Biochemist: The target is a replication-relaxation family protein from Bacillaceae.

Target sequence: MLNRRQIQTLCNTHGKRRTNYILQNLSPYIDHLEHPYGRIYKLNQKGINLIGEGKLLKWGNVNHRLLRNDAYIYYRPSEWQAEVEMEYRNIMITPDAFFKSGMTYKFLEVDITQQWYKNLEKLSNYAKMRDVGIFQKQYGHFPLLVWVVEIESRVNKIKNECARLNLPCEVFTSSQIKDISERVEGIRISI

Starting minibinder: MSKSKKDKEEKKKIMAGILFDLVYLDDFPSMYREYLKKNGIDISYEEAKKILSEIALELAEKIL

Predicted complex (target, then binder):
């Protein structure tokens, strides 16, 4: 799911009107919804059928997906996997994305409405995964934690817990990551 | 190439990019791999991305 501004930036369409015109030509393959972040687009069933047995995305978790996209735009990753499940020796982590930006791998976590104890469980599991050394062996480092939080008071709570666990992190509010991504110059498409 | 043909080619590439981003950022490459694996075809995540980008180009050409 992408909003019009994210499409405009990712595809370097050079304007709102041109973006809307091209999206209208795609209308047989996409659905849209009005949202406070602007009009949001996703593949419809006809668009999904092009990739075989796919799941039609429901309109739930829209804010979470849009913030994840804003992180993508900001970091401009060379490698990106969304909604990754990773398990090693009964340690489970489920980052919202696993990506490479510059010379380092990163984990993305987007926290909109999550209870604090669940954030503590996630951070504990990241620390356990670091301690077993699987990522350091495969990639030469433990991936940097990147947190996007809706609740501003969570910024220092995440930073303090990461410091306690010796986990390097970057923490943004949803407003910060949105503002930063809105200032990103258009990304040329190379297919 | 004429100006009209250049404009159509640019629009096709932009349209294919939009389709690809709608697929890629929502993790459809993993879903496509599972579909192919059920049919006895095992490909990498990067191979799935490449195939989906080629499909996006074919669709953009068909639409235009």
């Amino acid at each position: 799911m992408l909003n019009r501004r994210q499409i405009q930036t990712l595809c370097n369409t050079h304007g709102k009107r041109r973006t809307n015109y091209i999206l209208q030509n795609l209308s047989p393959y996409i659905d849209h919804l009005e949202h406070p972040y602007g009009r949001i687009y996703k593949l419809n069933q006809k668009g999904i059928n092009l990739i075989g047995e796919g799941k039609l995305l429901k309109w739930g978790n829209v804010n979470h997906r849009l913030l994840r996209n804003d992180a993508y735009i900001y970091y401009r990753p060379s490698e990106w996997q969304a909604e990754v499940e990773m398990e090693y020796r009964n340690i489970m982590i489920t980052p919202d994305a696993f990506f490479k930006s510059g010379m380092t791998y990163k984990f993305l976590e987007v926290d909109i409405t999550q209870q604090w104890y669940k954030n503590l469980e996630k951070l504990s599991n990241y620390a356990k995964m670091r301690d077993v050394g699987i990522f350091q062996k495969q990639y030469g480092h433990f991936p940097l934690l990147v947190w996007v939080v809706e609740i501003e008071s969570r910024v220092n709570k995440i930073k303090n817990e990461c410091a306690r666990l010796n986990l390097p992190c970057e923490v943004f509010t949803s407003s910060q990551i949105k503002d930063i991504s809105e200032r990103v110059e258009g990304i040329r498409i190379s297919i | 190439m004429s100006k009209s043909k250049k404009d159509k080619e640019e629009k096709k590439k932009i349209m294919a990019g939009i389709l690809f981003d709608l697929v890629y950022l929502d993790d459809f490459p993993s879903m496509y791999r599972e579909y192919l694996k059920k049919n006895g075809i095992d490909i990498s995540y990067e191979e799935a991305k490449k195939i989906l980008s080629e499909i996006a180009l074919e669709l953009a050409e068909k639409i235009l």

All structures and binding effects here are predicted, not measured.

The first mutant is D26E + Y35F + L57Q. Binder D26 forms salt bridges with target R65 and R68, while Y35 rests on target E53 and L57 on target I191. What happens to binding?

Structural biologist: Predicted binding is essentially unchanged, so the starting design remains the parent. All those contacts survive. Glutamate keeps the charge that suits the arginines, though it nears target E83.

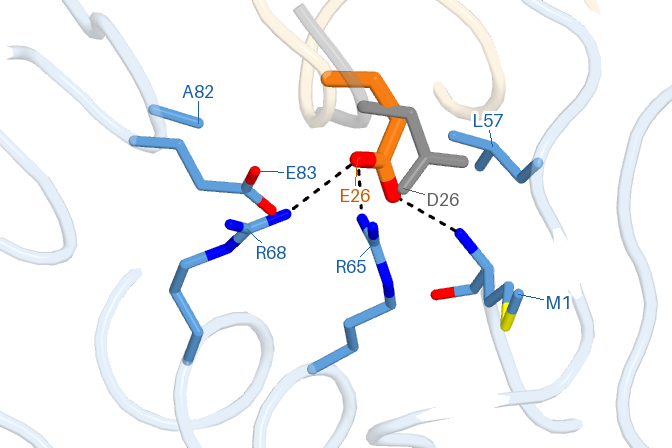
D26E near target M1, R65, R68 and E83, with the old side chain gray, the new one orange and target residues blue. The close-ups each come from a single predicted structure, whose polar contacts are dashed; a bond that most other predictions lack is treated as absent in the text.

Biochemist: S53K replaces a serine that grazes target I191. Should it bind worse than the parent?

Structural biologist: No, about the same is predicted. The longer lysine lies against target I191, but binder L25 and D27 lose contacts, possibly offsetting that.

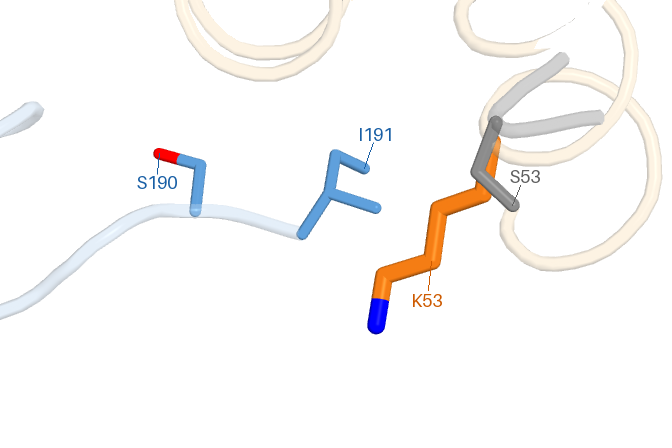
S53K beside target S190 and I191.

Biochemist: In L22A + Y32I + Y45I, the old residues meet target L2 and L43, I51 (lightly), and Q81, respectively. Does it help, hurt or do neither?

Structural biologist: It hurts badly in the prediction, and no reliable binding arrangement emerges. Alanine may leave a hydrophobic gap at 22, but the swaps can't be separated.

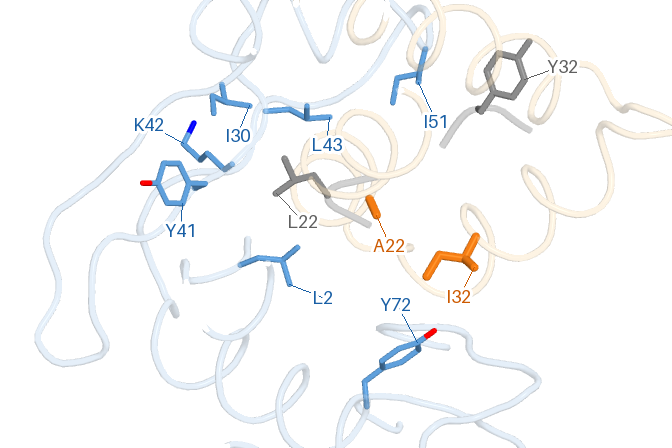
L22A and Y32I laid onto the parent's pose, near target L2, L43 and I51.

Biochemist: Next is E10I + L25W + L57A. Binder E10 pairs with target R18, L25 sits against target Y72 and W80, and L57 touches target I191. What is the effect?

Structural biologist: Predicted binding weakens, with the binder's placement uncertain. Isoleucine cannot form the salt bridge, and tryptophan may be too bulky for its aromatic neighbours.

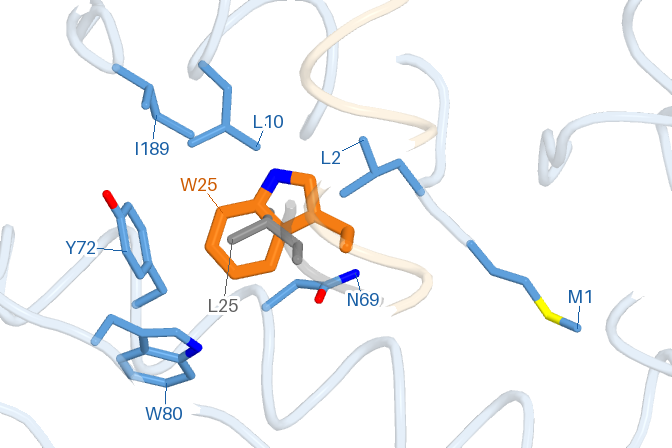
L25W near target N69, Y72 and W80.

Biochemist: I14F + L19R + Y24F changes residues touching target I22, L26, and Y72 and W80, respectively. Binder Y24 also hydrogen-bonds to the W80 backbone. Would this bind worse?

Structural biologist: Yes, far worse by prediction, with no trustworthy pose. Putting arginine's charge against a leucine is one plausible cost, and removing the tyrosine hydroxyl is another.

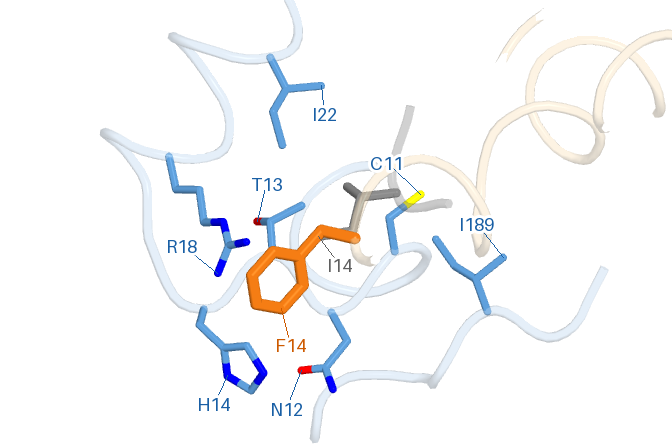
I14F laid onto the parent's pose, near target T13, R18 and I22.

Biochemist: How would you rate E10D + L19M + K38R? Binder E10 pairs with target R18, L19 meets target L26, and K38 has no stable partner.

Structural biologist: It is predicted to hurt, although each swap is conservative. The pose is too uncertain to show why.

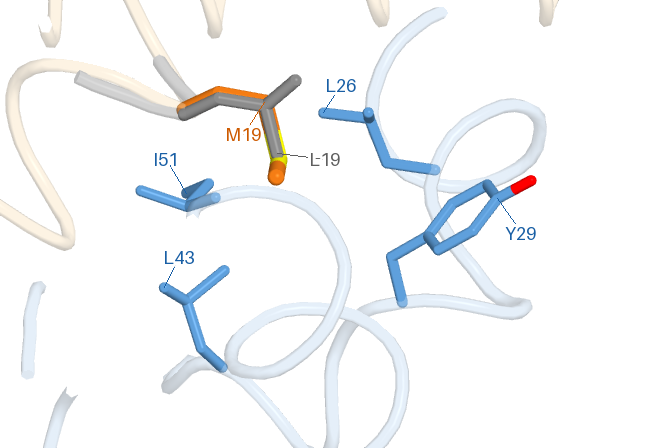
L19M near target L26, L43 and I51.

Biochemist: D21V + Y24F + D26L alters the aspartate on target L10, the tyrosine on target Y72 and W80, and the aspartate at target R65 and R68. What follows?

Structural biologist: Weaker binding is expected, again without a dependable pose. Leucine cannot pair with the arginines, a likely cost, though the other swaps may contribute.

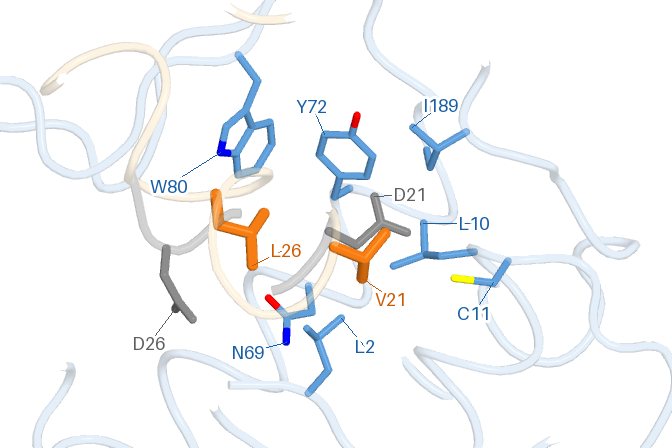
D26L and D21V, with target L2, L10, Y72 and W80.

Biochemist: In I14E + D21Y + D26E, the old residues contact target I22, L10, and the R65 and R68 pair, respectively. Should this fall below the parent?

Structural biologist: No, it should bind far better, and it becomes the parent. Binder Y21 spans target L10 and Y72, plausibly suiting that nonpolar surface better than aspartate. Binder E14 pairs with target R18, as D7 now does in place of E10, and E26 keeps both salt bridges. No single swap can take the credit.

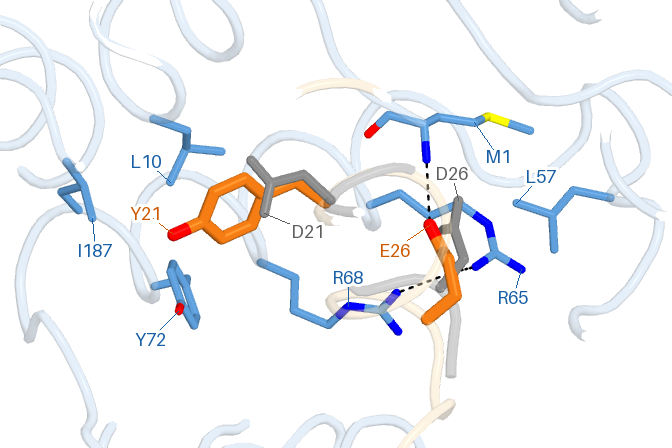
D26E and D21Y near target L10, R65, R68 and Y72.

Biochemist: From that parent comes K11R + E14D + I55M. Binder K11 lies on target R18 and Y21, E14 on target T13, R18 and I22, and I55 on target I51. Your verdict?

Structural biologist: It hurts predicted binding. Binder D14 retains the salt bridge and adds one to target R188, but loses a hydrogen bond to the target H14 backbone. Neither it nor R11 packs against target R18, which may matter. Binder M55 still meets target I51.

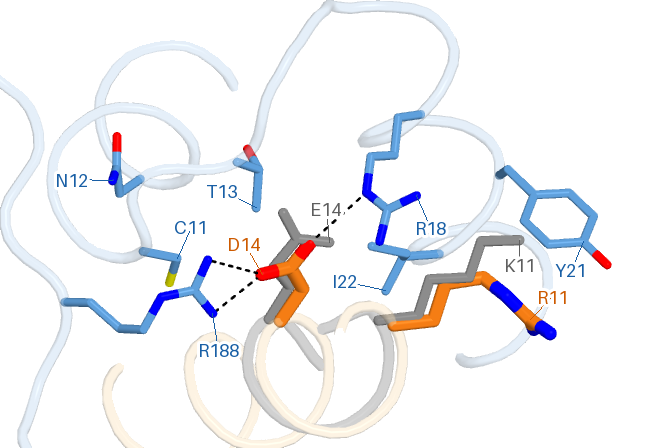
E14D and K11R near target R18, Y21, I22 and R188.

Biochemist: What does L25M + F28Y + L64M do? Binder L25 touches target Y72 and hydrogen-bonds through its backbone to target R68 and W80. Binder F28 meets target E53, and L64 brushes target N25.

Structural biologist: Binding is predicted to weaken. Binder M25 reaches target N69 and Y72 without those hydrogen bonds, while Y28 and M64 find no steady partner. Any of these losses could contribute.

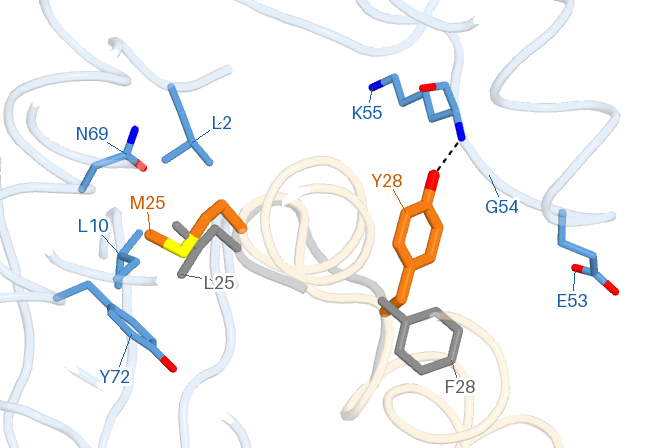
L25M and F28Y near target E53, N69 and Y72.

Biochemist: F28M alone replaces the ring against target E53. Is that worse than the parent?

Structural biologist: Yes, in the prediction. Methionine touches target E53 and G54, but binder Y32 leaves E53 and L25 loses its bond to target R68. The rigid ring may help position its neighbours.

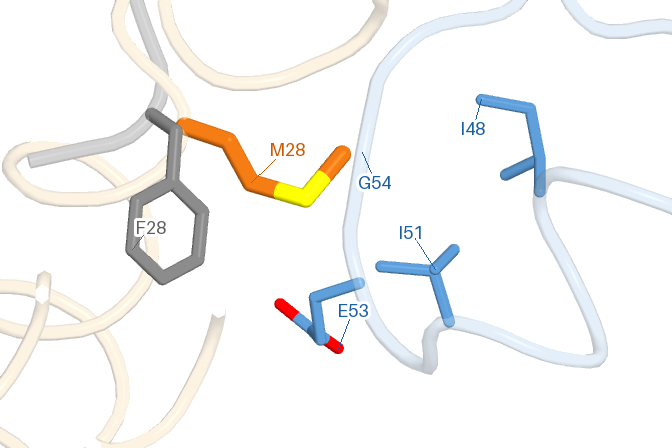
F28M near target I48, E53 and G54.

Biochemist: How do you rate S30F + Y32F + K49R? Binder S30 hydrogen-bonds to target Q81, Y32 rests on target E53, and K49 skims target S78.

Structural biologist: Neutral, as modelled, so the parent stays. Binder F30 trades the hydrogen bond for packing on target Q81, while F32 and R49 only graze the target. These seem to be tolerant positions.

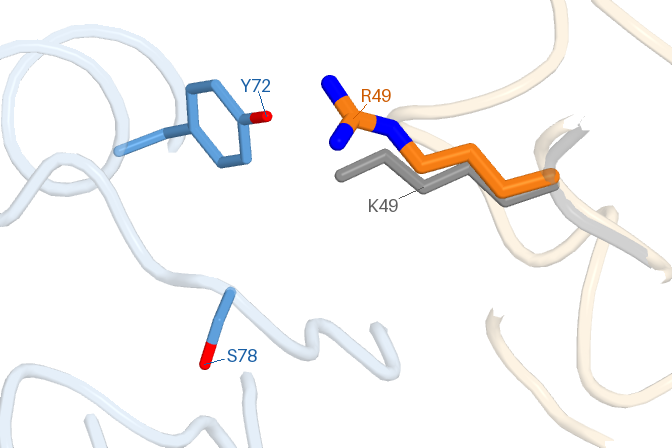
K49R near target Y72 and S78.

Biochemist: I55R replaces an isoleucine lying against target I51. How does binding respond?

Structural biologist: Predicted binding strengthens, making this the new parent. Arginine still contacts target I51, presumably through its hydrocarbon stem, and forms no salt bridge. The benefit may be indirect: binder L19 now reaches target I51, Y21 reaches target C11, and Y24 regains the bond to the target W80 backbone that the previous parent lacked.

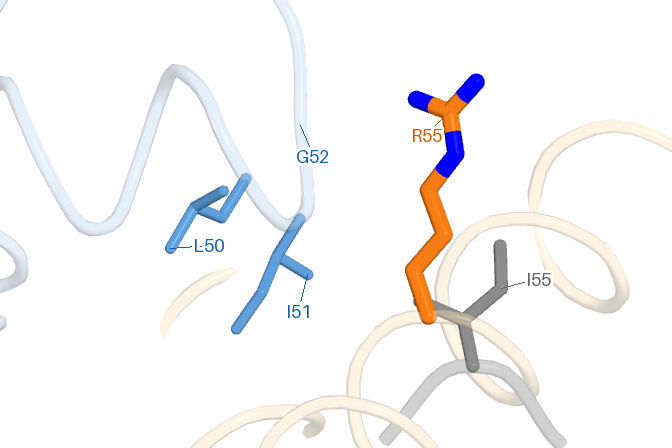
I55R beside target L50, I51 and G52.

Biochemist: Now take E14F + L22F + M31Y. Binder E14 pairs with target R18, L22 meets target L2 and L43, and M31 touches target G54. Should it bind worse?

Structural biologist: Yes, worse is predicted. Binder F14 cannot form the salt bridge, Y31 shifts to target K55, and F22 spreads onto target I30, Y41 and K42. Meanwhile binder Y24 and L25 lose interactions with target W80, so the extra bulk may disturb the fit.

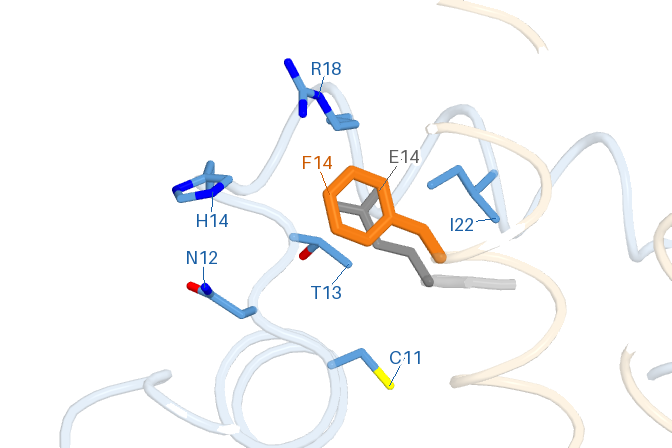
E14F near target T13, R18 and I22.

Biochemist: Y21L changes the binder tyrosine on target L10, C11 and Y72. Helpful, harmful or neutral?

Structural biologist: Very harmful to predicted binding. Leucine contacts target L2, I7, L10 and C11 but misses Y72. Hydrophobicity alone seems insufficient, and the ring's reach to target Y72 probably explains much of the earlier gain from three swaps.

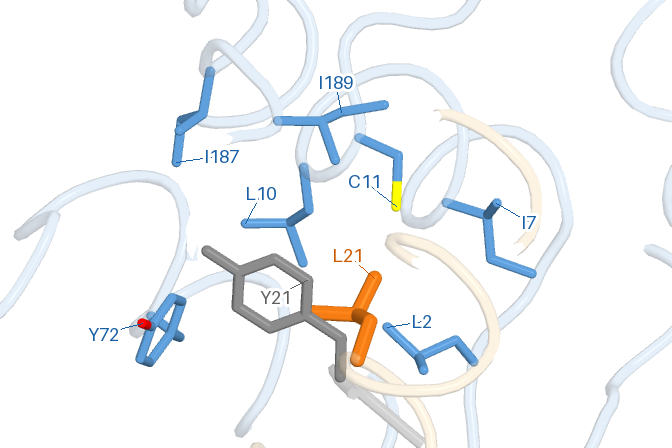
Y21L among target L2, I7, L10, C11 and Y72.

Biochemist: And what comes of E14L, replacing the glutamate that touches target T13 and I22 and pairs with target R18?

Structural biologist: Predicted binding hardly changes, and the parent stays. Leucine keeps only target I22, and binder D7 also loses its link to target R18. Those salt bridges appear dispensable, perhaps because they are exposed to water.

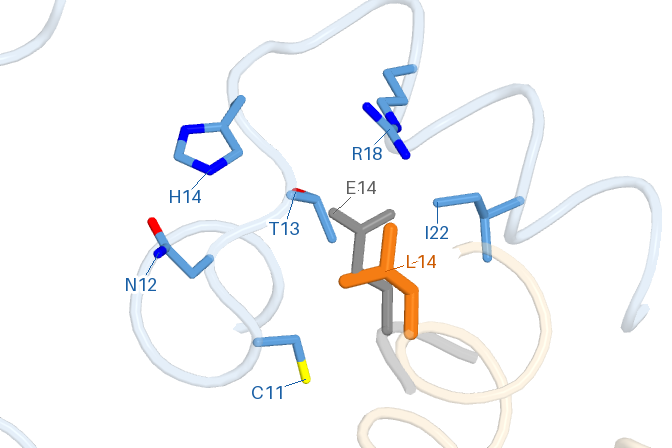
E14L near target T13, R18 and I22.

Biochemist: L19F enlarges the leucine between target L26 and I51. Would it be worse than the parent?

Structural biologist: Yes, it is expected to bind far worse. The ring leaves target L26 and lies against target L43, G47, L50 and I51. It is probably too large for the leucine's space.

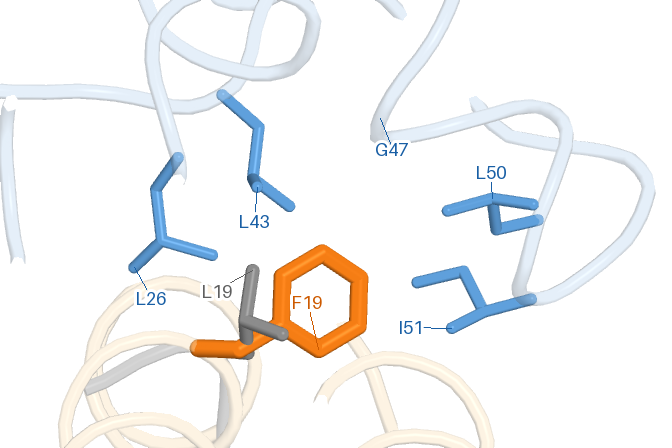
L19F among target L26, L43, G47, L50 and I51.

Biochemist: How would you rate I63H, where isoleucine rests on target N25 and Y29?

Structural biologist: It hurts, by prediction. Histidine keeps target Y29 but loses N25, and binder Y24 loses its hydrogen bond to target W80. A more polar ring may fit here less snugly.

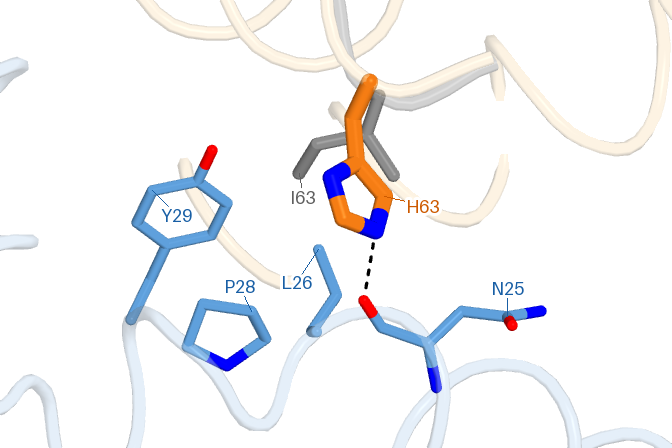
I63H near target N25 and Y29.

Biochemist: Which design is best overall, and what does this target want?

Structural biologist: The best carries I14E + D21Y + D26E + I55R. It has a confidently modelled interface and is predicted to bind far better than the start.

Final sequence: MSKSKKDKEEKKKEMAGILFYLVYLEDFPSMYREYLKKNGIDISYEEAKKILSERALELAEKIL

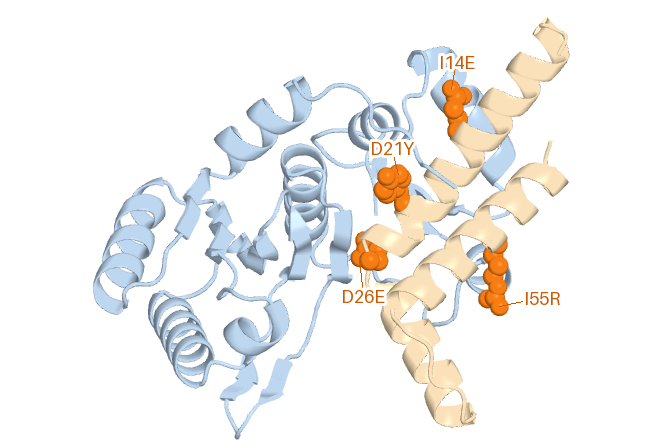
The final complex, with the target pale blue, the binder pale orange and side chains that differ from the start as orange spheres.

The predictions favor an interface carried largely by the binder's first helix: tyrosine at 21 spanning target L10, C11 and Y72, and leucine at 19 between target L26 and I51. Beyond that helix, they favor phenylalanine at 28, arginine at 55 and isoleucine at 63.

Less certainly, since these changed only alongside other swaps, they favor keeping binder L22 on target L2 and L43, Y24 and L25 on target Y72 and W80, and an acid at 26 facing target R65 and R68. Binder position 14 accepts glutamate or leucine, and 53 serine or lysine.

They argue against a bulky ring at 19, a shorter aliphatic residue at 21, methionine at 28 and histidine at 63. On this target, shape appears to matter more than simply adding contacts.